# Designing an antibody against an Actinomadura peptidoglycan-binding protein

The starting design is an antibody Fv whose heavy and light chains close around a loop and the neighbouring helices of a peptidoglycan-binding protein from Actinomadura syzygii. All structures and binding changes here are computed predictions, not measurements.

Target: MPWATPTLLKGSTGPRVKWLQDALVGLGYELDVAGAFGRDTKKGVLAFQKGHRDENGNKLAADGEYGHHSARALFIAHGGAPQHAI

Starting design: VH: QVQLQQSGAEVKKPGESLKISCEASGYSITFSNIGWVRQMPGKGLEWMGIIRPRDSYTRYSPPFQGQVTITADRSITTAYLEWSSLKASDTAMYYCARAGPLLRGGGFDPWGQGTLVTVSS VL: DIQMTQSPDSLAVSLGERATINCESSQTLFYSLLQKNLLAWYQQKPGQPPKLLISWASTRASGVPDRFSGSGSGTSFTLTISSLQAEDVAVYYCQQYRPGRRTFGQGTRLEIK

In silico complex, binder last:
């Protein structure tokens, strides 16, 4: 079960951040995979949000914060298995 | 087969602006990144930064952050390298190169032919 | 940033002999998700753009002759040319390309002895 709570944002750390970073790298976002949500991870999340829609077809909030809807959109963008895209 | 064609050589004076281009053809670059590499006369290769053309996400090497701007126009599959105010120390050969997905190797291949930029008084 | 150091800075090798170029990184280049070392080798002949020889430390790019091989892991890597040909005179660069940071070694000039 993907843990979308709490929202990941600038300053967040840990395995969920590393997983997010690996998934963004798999989509071609050039950023460090260090498990620390910094400026470049925020830029990557923001860029992803602007180009994708949530599970209901609505625009994602383009705030650079990795919440529930962004997590579902990222999972779908990887065809349900982000590690397969890498 | 992907080909990268760069704009022609430039002779400029300090303080002038410049925008050079790297046009991709032969393969969609929507899943590839474009990097820029500087080679100063008689010196080695220096990675300047990289752009994801699909949405213009950009990452710079620290020495080049704030010194140049990397942009892309995905509608014509072209990446750009821009200076707002050139310095004599910007005299160098500039290459663009495609970075494919890491799953397929991830190295720079192919490279553009290079754009020689000469900045002198 | 990850620092890349090549050795030697220059090398002279007789035709048909083995040439060996070393590359050392300040941090591991192993990327566990892919189970690969993110290290590339490039050849640059005078007046030409660089050409990719090796990716993933040991995988030859398409069209690269069998005499070129890459080896190593973690922080220490080697490019070997098993039987030097005249057309191999060039500068060789290693490059680390872990996500978010890409840096080249300083280059190794290879000449015919």
């Amino acid at each position: 079960m993907p843990w979308a709570t709490p929202t990941l944002l600038k300053g967040s750390t840990g395995p969920r951040v590393k997983w997010l970073q690996d998934a963004l790298v798999g989509l071609g976002y050039e950023l460090d995979v260090a498990g620390a949500f910094g400026r470049d991870t925020k830029k990557g999340v923001l860029a992803f949000q602007k180009g994708h829609r949530d599970e209901n077809g609505n625009k994602l909030a383009a705030d650079g914060e990795y919440g529930h809807h962004s997590a579902r959109a990222l999972f779908i963008a990887h065809g349900g298995a982000p590690q397969h895209a890498i | 087969q992907v080909q990268l064609q760069q704009s022609g050589a430039e002779v400029k004076k300090p303080g002038e602006s410049l925008k050079i281009s790297c046009e991709a053809s032969g393969y969609s670059i929507t899943f590839s990144n474009i990097g820029w590499v500087r080679q100063m006369p008689g010196k080695g290769l220096e990675w300047m930064g990289i752009i994801r053309p699909r949405d213009s996400y950009t990452r710079y090497s620290p020495p080049f952050q704030g010194q140049v701007t990397i942009t892309a126009d995905r509608s014509i599959t072209t990446a750009y390298l821009e200076w707002s105010s050139l310095k004599a120390s910007d005299t160098a050969m500039y290459y663009c190169a495609r970075a494919g997905p890491l799953l397929r190797g991830g190295g720079f291949d192919p490279w553009g032919q290079g754009t020689l930029v000469t900045v002198s008084s | 940033d990850i620092q890349m150091t090549q050795s030697p800075d220059s090398l002279a090798v007789s035709l048909g002999e083995r040439a060996t170029i070393n590359c050392e990184s300040s941090q591991t280049l192993f990327y566990s998700l892919l189970q690969k070392n993110l290290l590339a080798w490039y050849q640059q002949k005078p007046g030409q753009p660089p050409k990719l020889l090796i990716s993933w430390a040991s995988t030859r790019a398409s069209g690269v002759p069998d005499r070129f091989s890459g080896s190593g892991s973690g922080t220490s890597f080697t490019l070997t040319i098993s039987s030097l040909q005249a057309e191999d005179v060039a500068v060789y660069y290693c490059q680390q390309y872990r996500p978010g940071r890409r840096t080249f070694g300083q280059g190794t000039r290879l000449e015919i002895k």

Numbering runs sequentially along each chain. Heavy CDR-H2 lies along target L27 to E30 and reaches target D40, K43 and G44 in a helix. Light CDR-L3 meets target V25, E30 and D32, light CDR-L1 touches target D22, and both CDR-L1 and heavy CDR-H3 rest on target I86.

## Round 1: heavy R52→Y

Problem: Would heavy R52→Y hurt the antibody's grip?

Solution: Yes, predicted binding weakens. In CDR-H2, arginine packs on target G28 and Y29 and hydrogen-bonds to Y29 and the L27 backbone. Tyrosine keeps the packing and the backbone bond but drops the bond to Y29. Heavy R59 also loses its packing on target E30 and its salt bridge to target D32. New contacts from heavy R54 and D55 apparently do not compensate.

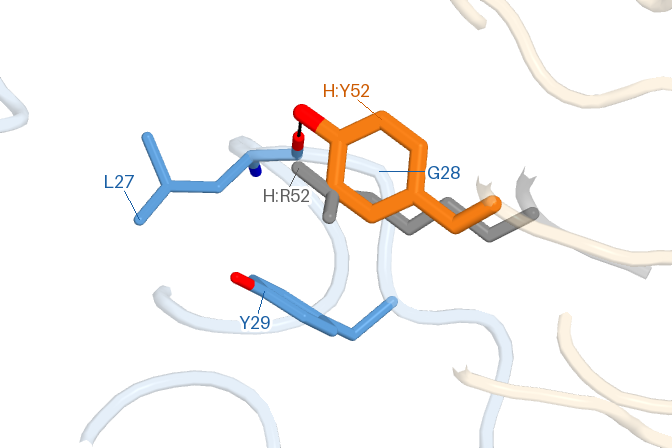
Heavy R52→Y beside target L27, G28 and Y29, with the old side chain gray, the new one orange and the target blue. Here and below, any dashes link polar atoms that lie close in one sampled model; some don't hold up in repeat predictions, and the text doesn't count them.

## Round 2: heavy I50→V

Problem: Does heavy I50→V outperform the best design so far?

Solution: No, their predicted binding is alike. Both side chains pack on target E30 from CDR-H2, so isoleucine's extra carbon seems dispensable. Isoleucine stays.

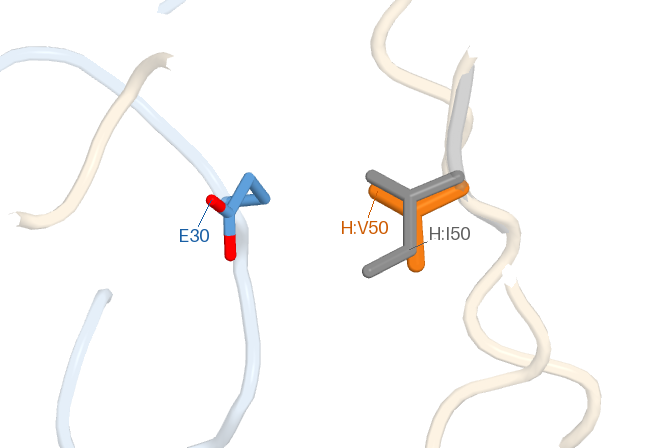
Heavy I50→V beside target E30.

## Round 3: heavy D55→I

Problem: Weaker or stronger with heavy D55→I?

Solution: Far weaker, the model predicts. This CDR-H2 aspartate packs against and hydrogen-bonds to target Y29. With isoleucine, whose side chain cannot form that bond, no reliable binding arrangement emerges.

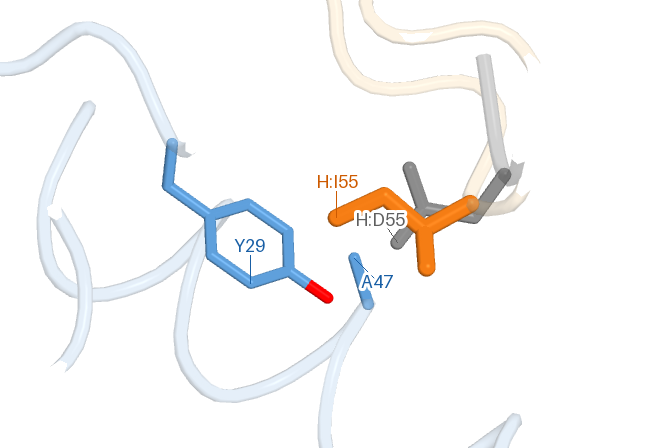
Heavy D55→I, laid onto the earlier pose, near target Y29 and A47.

## Round 4: heavy N33→T

Problem: What does heavy N33→T do to affinity?

Solution: It lowers predicted affinity sharply. Asparagine in CDR-H1 hydrogen-bonds to the target G28 backbone, whereas the threonine variant cannot be placed with confidence. Though polar, threonine may be too short to reach.

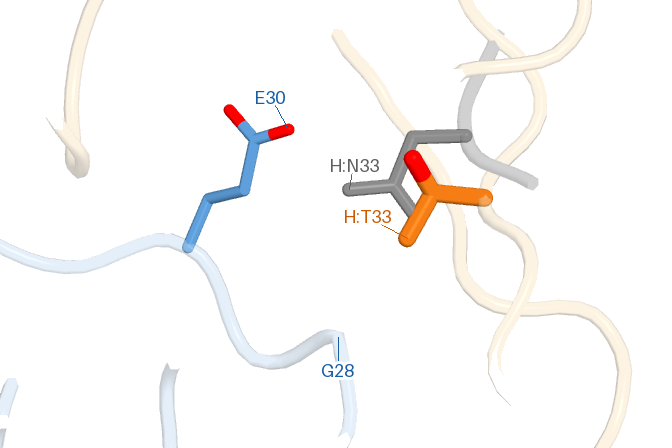
Heavy N33→T near target G28 and E30.

## Round 5: light L34→F

Problem: Is light L34→F favourable for binding?

Solution: It is predicted to be neutral, and leucine stays. Leucine in CDR-L1 packs on target I86, while phenylalanine finds no lasting partner. Light L33 also leaves I86 and heavy R59 stops packing on target E30, as light Y31 gains target V33. The I86 contacts appear to matter little.

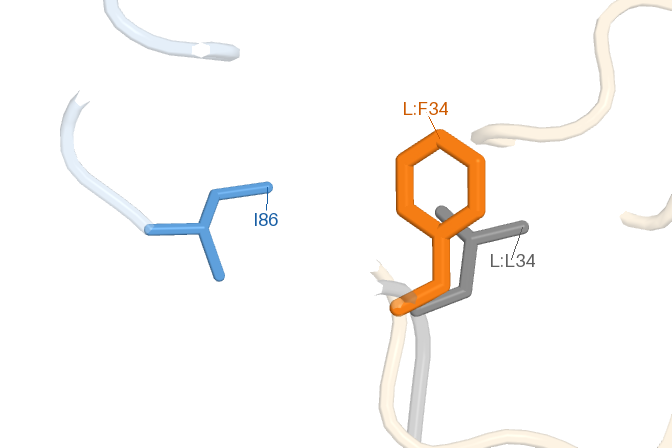
Light L34→F near target I86.

## Round 6: heavy R52→F

Problem: Does heavy R52→F tighten or loosen the modelled complex?

Solution: Neither, so arginine stays. Phenylalanine packs on target L27, G28 and Y29 without arginine's hydrogen bonds. Heavy R59 loses the same contacts as in round 1, and light G100 loses its bond to target E30, while heavy R54 and Y57 gain target G51 and L31 respectively. The contacts do not clearly explain why phenylalanine fares better than tyrosine.

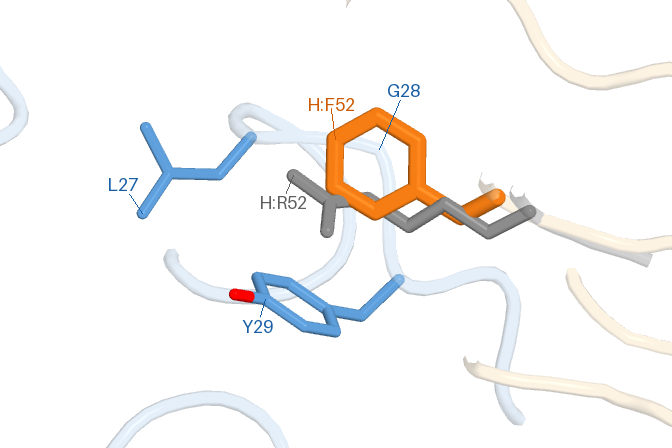
Heavy R52→F beside target L27, G28 and Y29.

## Round 7: light G100→L

Problem: Would light G100→L hurt the grip?

Solution: Yes, predicted binding falls steeply. This CDR-L3 glycine hydrogen-bonds through its backbone to target E30; with leucine, the model finds no convincing fit. A side chain may crowd the target loop or disfavour a bend that glycine allows.

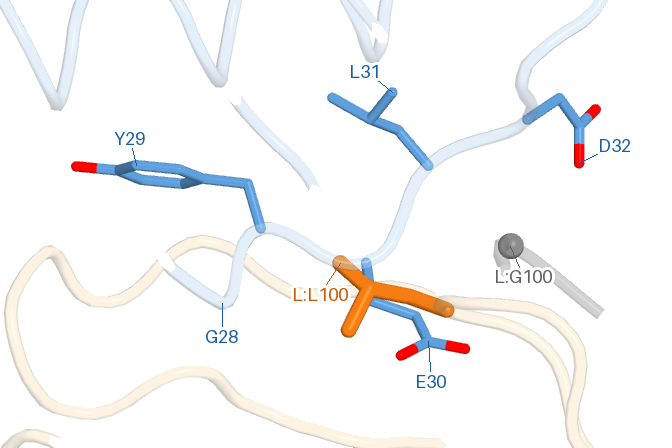
Light G100→L, laid onto the earlier pose, near target G28 through D32.

## Round 8: heavy R52→N

Problem: Does heavy R52→N outperform the best design so far?

Solution: No, it is predicted to underperform. Asparagine only grazes target L27 and Y29, giving up arginine's packing and hydrogen bonds, although heavy D55 gains target A47. Reach probably matters here, but tyrosine shows that size alone is not enough.

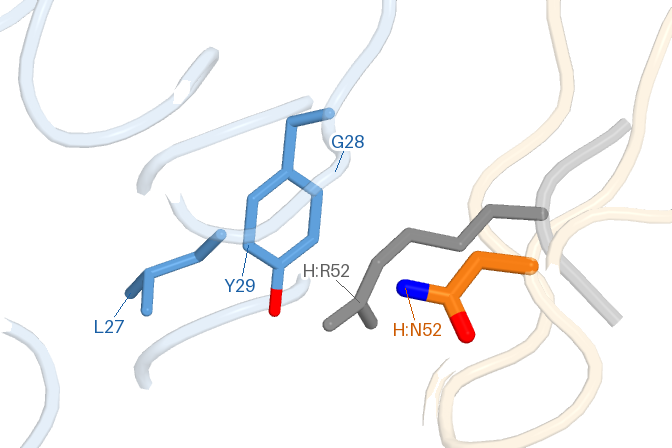
Heavy R52→N near target L27, G28 and Y29.

## Round 9: light R102→I

Problem: Weaker or stronger with light R102→I?

Solution: Much weaker in the prediction. Arginine in CDR-L3 forms a salt bridge with target E30, and the isoleucine variant has no dependable placement. Burying that glutamate without its positive partner is likely costly.

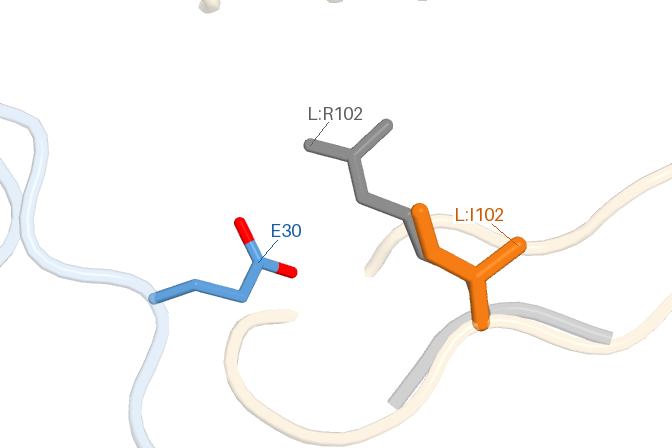
Light R102→I, laid onto the earlier pose, near target E30.

## Round 10: heavy L103→I

Problem: What does heavy L103→I do to affinity?

Solution: Predicted affinity holds steady, and leucine stays. Leucine in CDR-H3 packs on target I86; isoleucine makes no consistent contact, and light L33 lets go of I86 too. Again, the target's last residue looks peripheral.

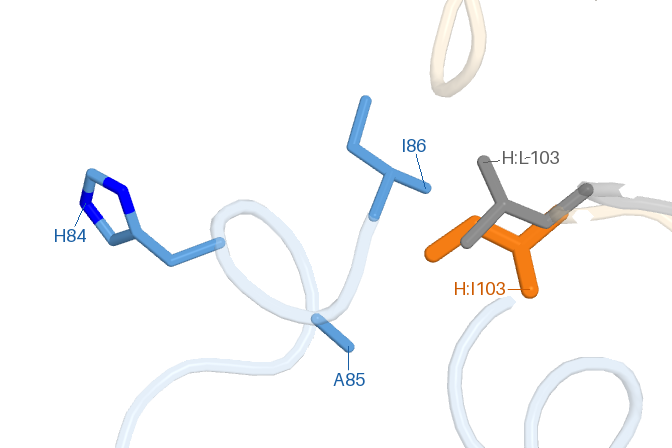
Heavy L103→I near target H84, A85 and I86.

## Round 11: light P99→L

Problem: Is light P99→L a favourable change?

Solution: No, it is predicted to be strongly unfavourable. Proline packs on target V25, but leucine leaves the complex uncertain. Since both are hydrophobic, proline's compact shape or its constraint on CDR-L3 may be what counts.

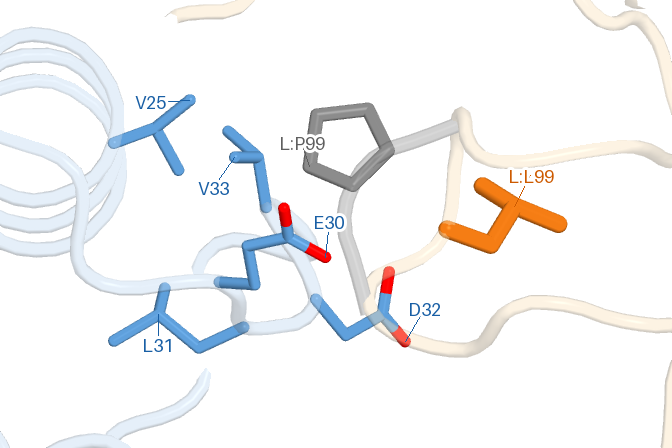
Light P99→L near target V25 and E30 through V33.

## Round 12: heavy Y57→N

Problem: Does heavy Y57→N tighten or loosen the modelled complex?

Solution: It loosens it greatly. This CDR-H2 tyrosine packs on target Y29, E30, K43 and G44 and hydrogen-bonds to the E30 and D40 backbones. Asparagine yields no trustworthy arrangement, probably because it cannot fill the space between loop and helix.

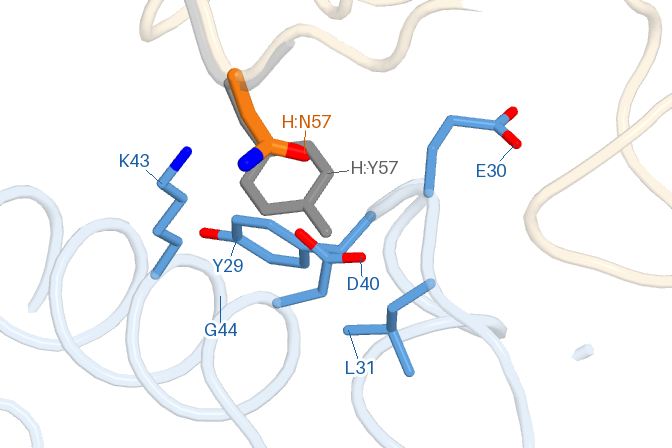
Heavy Y57→N near target Y29, E30, L31, D40, K43 and G44.

## Round 13: heavy Y57→F

Problem: Would heavy Y57→F hurt the grip?

Solution: No, predicted binding improves, and this becomes the best design so far. Phenylalanine keeps all of tyrosine's packing and adds target L31. Tyrosine's hydrogen bonds disappear, as does the backbone bond from heavy T58 to target K43. Together with round 12, this suggests that the ring does the work, and that burying the hydroxyl may cost more than its bonds repay.

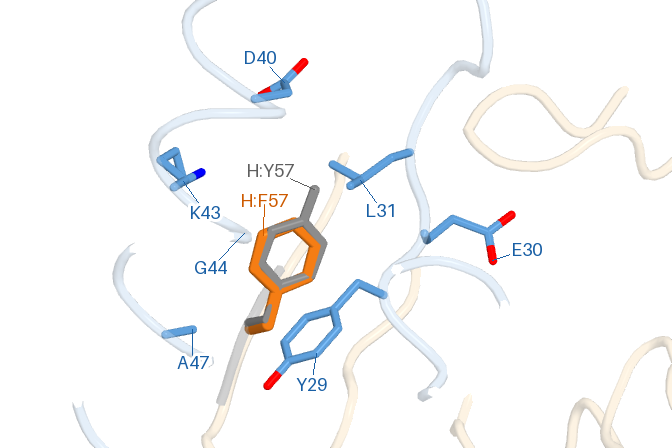
Heavy Y57→F among target Y29, E30, L31, D40, K43, G44 and A47.

## Round 14: heavy D55→Y

Problem: Does heavy D55→Y outperform the best design so far?

Solution: No, its predicted binding is far poorer. Aspartate's bond and packing with target Y29 give way to an unresolved complex. Both isoleucine and tyrosine add bulk and remove the charge, so size, charge or both may matter.

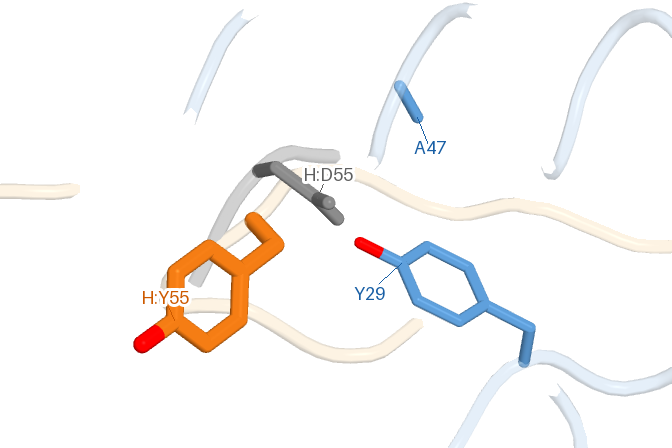
Heavy D55→Y, laid onto the earlier pose, near target Y29 and A47.

## Round 15: heavy R59→K

Problem: Weaker or stronger with heavy R59→K?

Solution: Stronger, the model predicts, and the mutation is kept alongside heavy F57. In CDR-H2, arginine forms salt bridges with target D32 and D40, packs on E30 and D40, and bonds to the E30 backbone. Lysine keeps only the packing and the D40 bridge, while heavy T58 regains its bond to target K43. The slimmer cation may let CDR-H2 settle better, with light R101 still available to pair with target D32.

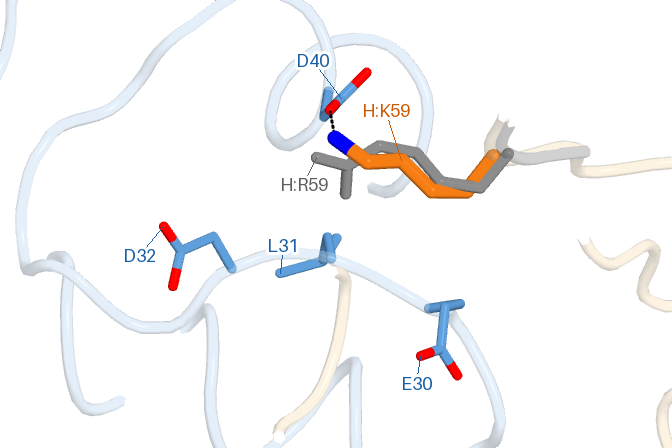
Heavy R59→K beside target E30, L31, D32 and D40.

## Round 16: light G100→E

Problem: What does light G100→E do to affinity?

Solution: It lowers predicted affinity greatly. Glycine bonds through its backbone to target E30, while the glutamate variant has no credible docking. Nearby target acids may repel it, but uncharged leucine fares badly too, pointing to space or backbone shape as the shared cause.

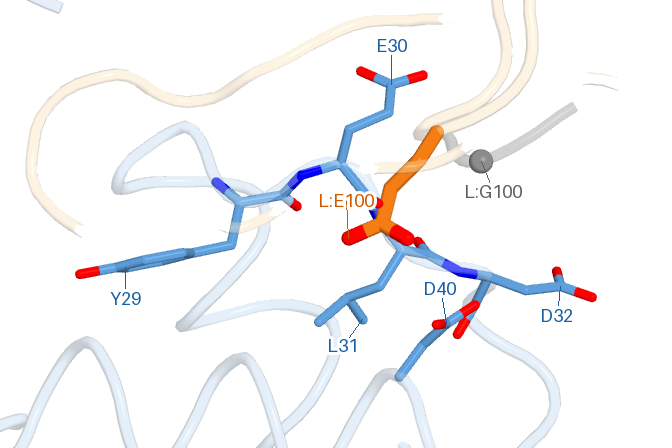
Light G100→E, laid onto the earlier pose, near target Y29, E30, L31, D32 and D40.

## The final design: heavy Y57→F + R59→K

The best design overall carries heavy Y57→F + R59→K. It is predicted to bind far better than the start, though its interface is modelled with only moderate confidence.

Final design: VH: QVQLQQSGAEVKKPGESLKISCEASGYSITFSNIGWVRQMPGKGLEWMGIIRPRDSFTKYSPPFQGQVTITADRSITTAYLEWSSLKASDTAMYYCARAGPLLRGGGFDPWGQGTLVTVSS VL: DIQMTQSPDSLAVSLGERATINCESSQTLFYSLLQKNLLAWYQQKPGQPPKLLISWASTRASGVPDRFSGSGSGTSFTLTISSLQAEDVAVYYCQQYRPGRRTFGQGTRLEIK

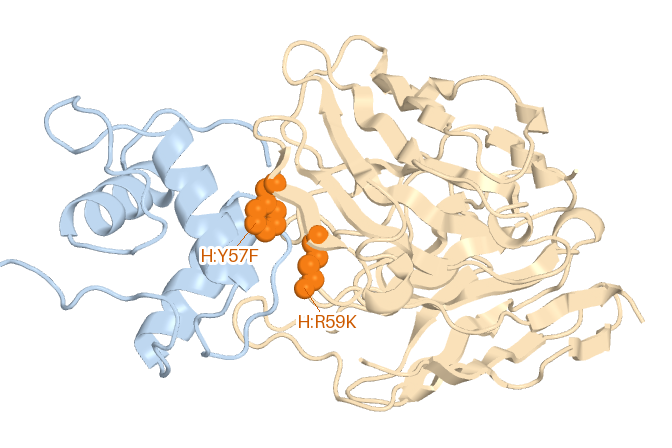
The final complex, with the target pale blue, the antibody pale orange and the mutated side chains as orange spheres.

## What this target wants

The predictions favour a binder centred on the target loop from G28 to D32 and the helix beside it. Between them, heavy position 57 does best with a hydroxyl-free aromatic ring. The target's acids favour positive partners: light R102 for E30 and lysine at heavy 59 for D40. Light R101 pairs with target D32, though it is never varied.

The predictions also favour keeping heavy N33 against the target G28 backbone, heavy D55 against target Y29, and light P99 and G100 against target V25 and E30. Heavy 52 accepts arginine or phenylalanine, but does worse with tyrosine or asparagine. Heavy 50 takes isoleucine or valine, and contacts with target I86 appear optional.

Avoid bulky neutral residues at heavy 55, side chains at light 100, a small residue at heavy 57 and loss of the charge at light 102. Extra polar contacts are no guarantee: both predicted gains come from side chains that make fewer of them.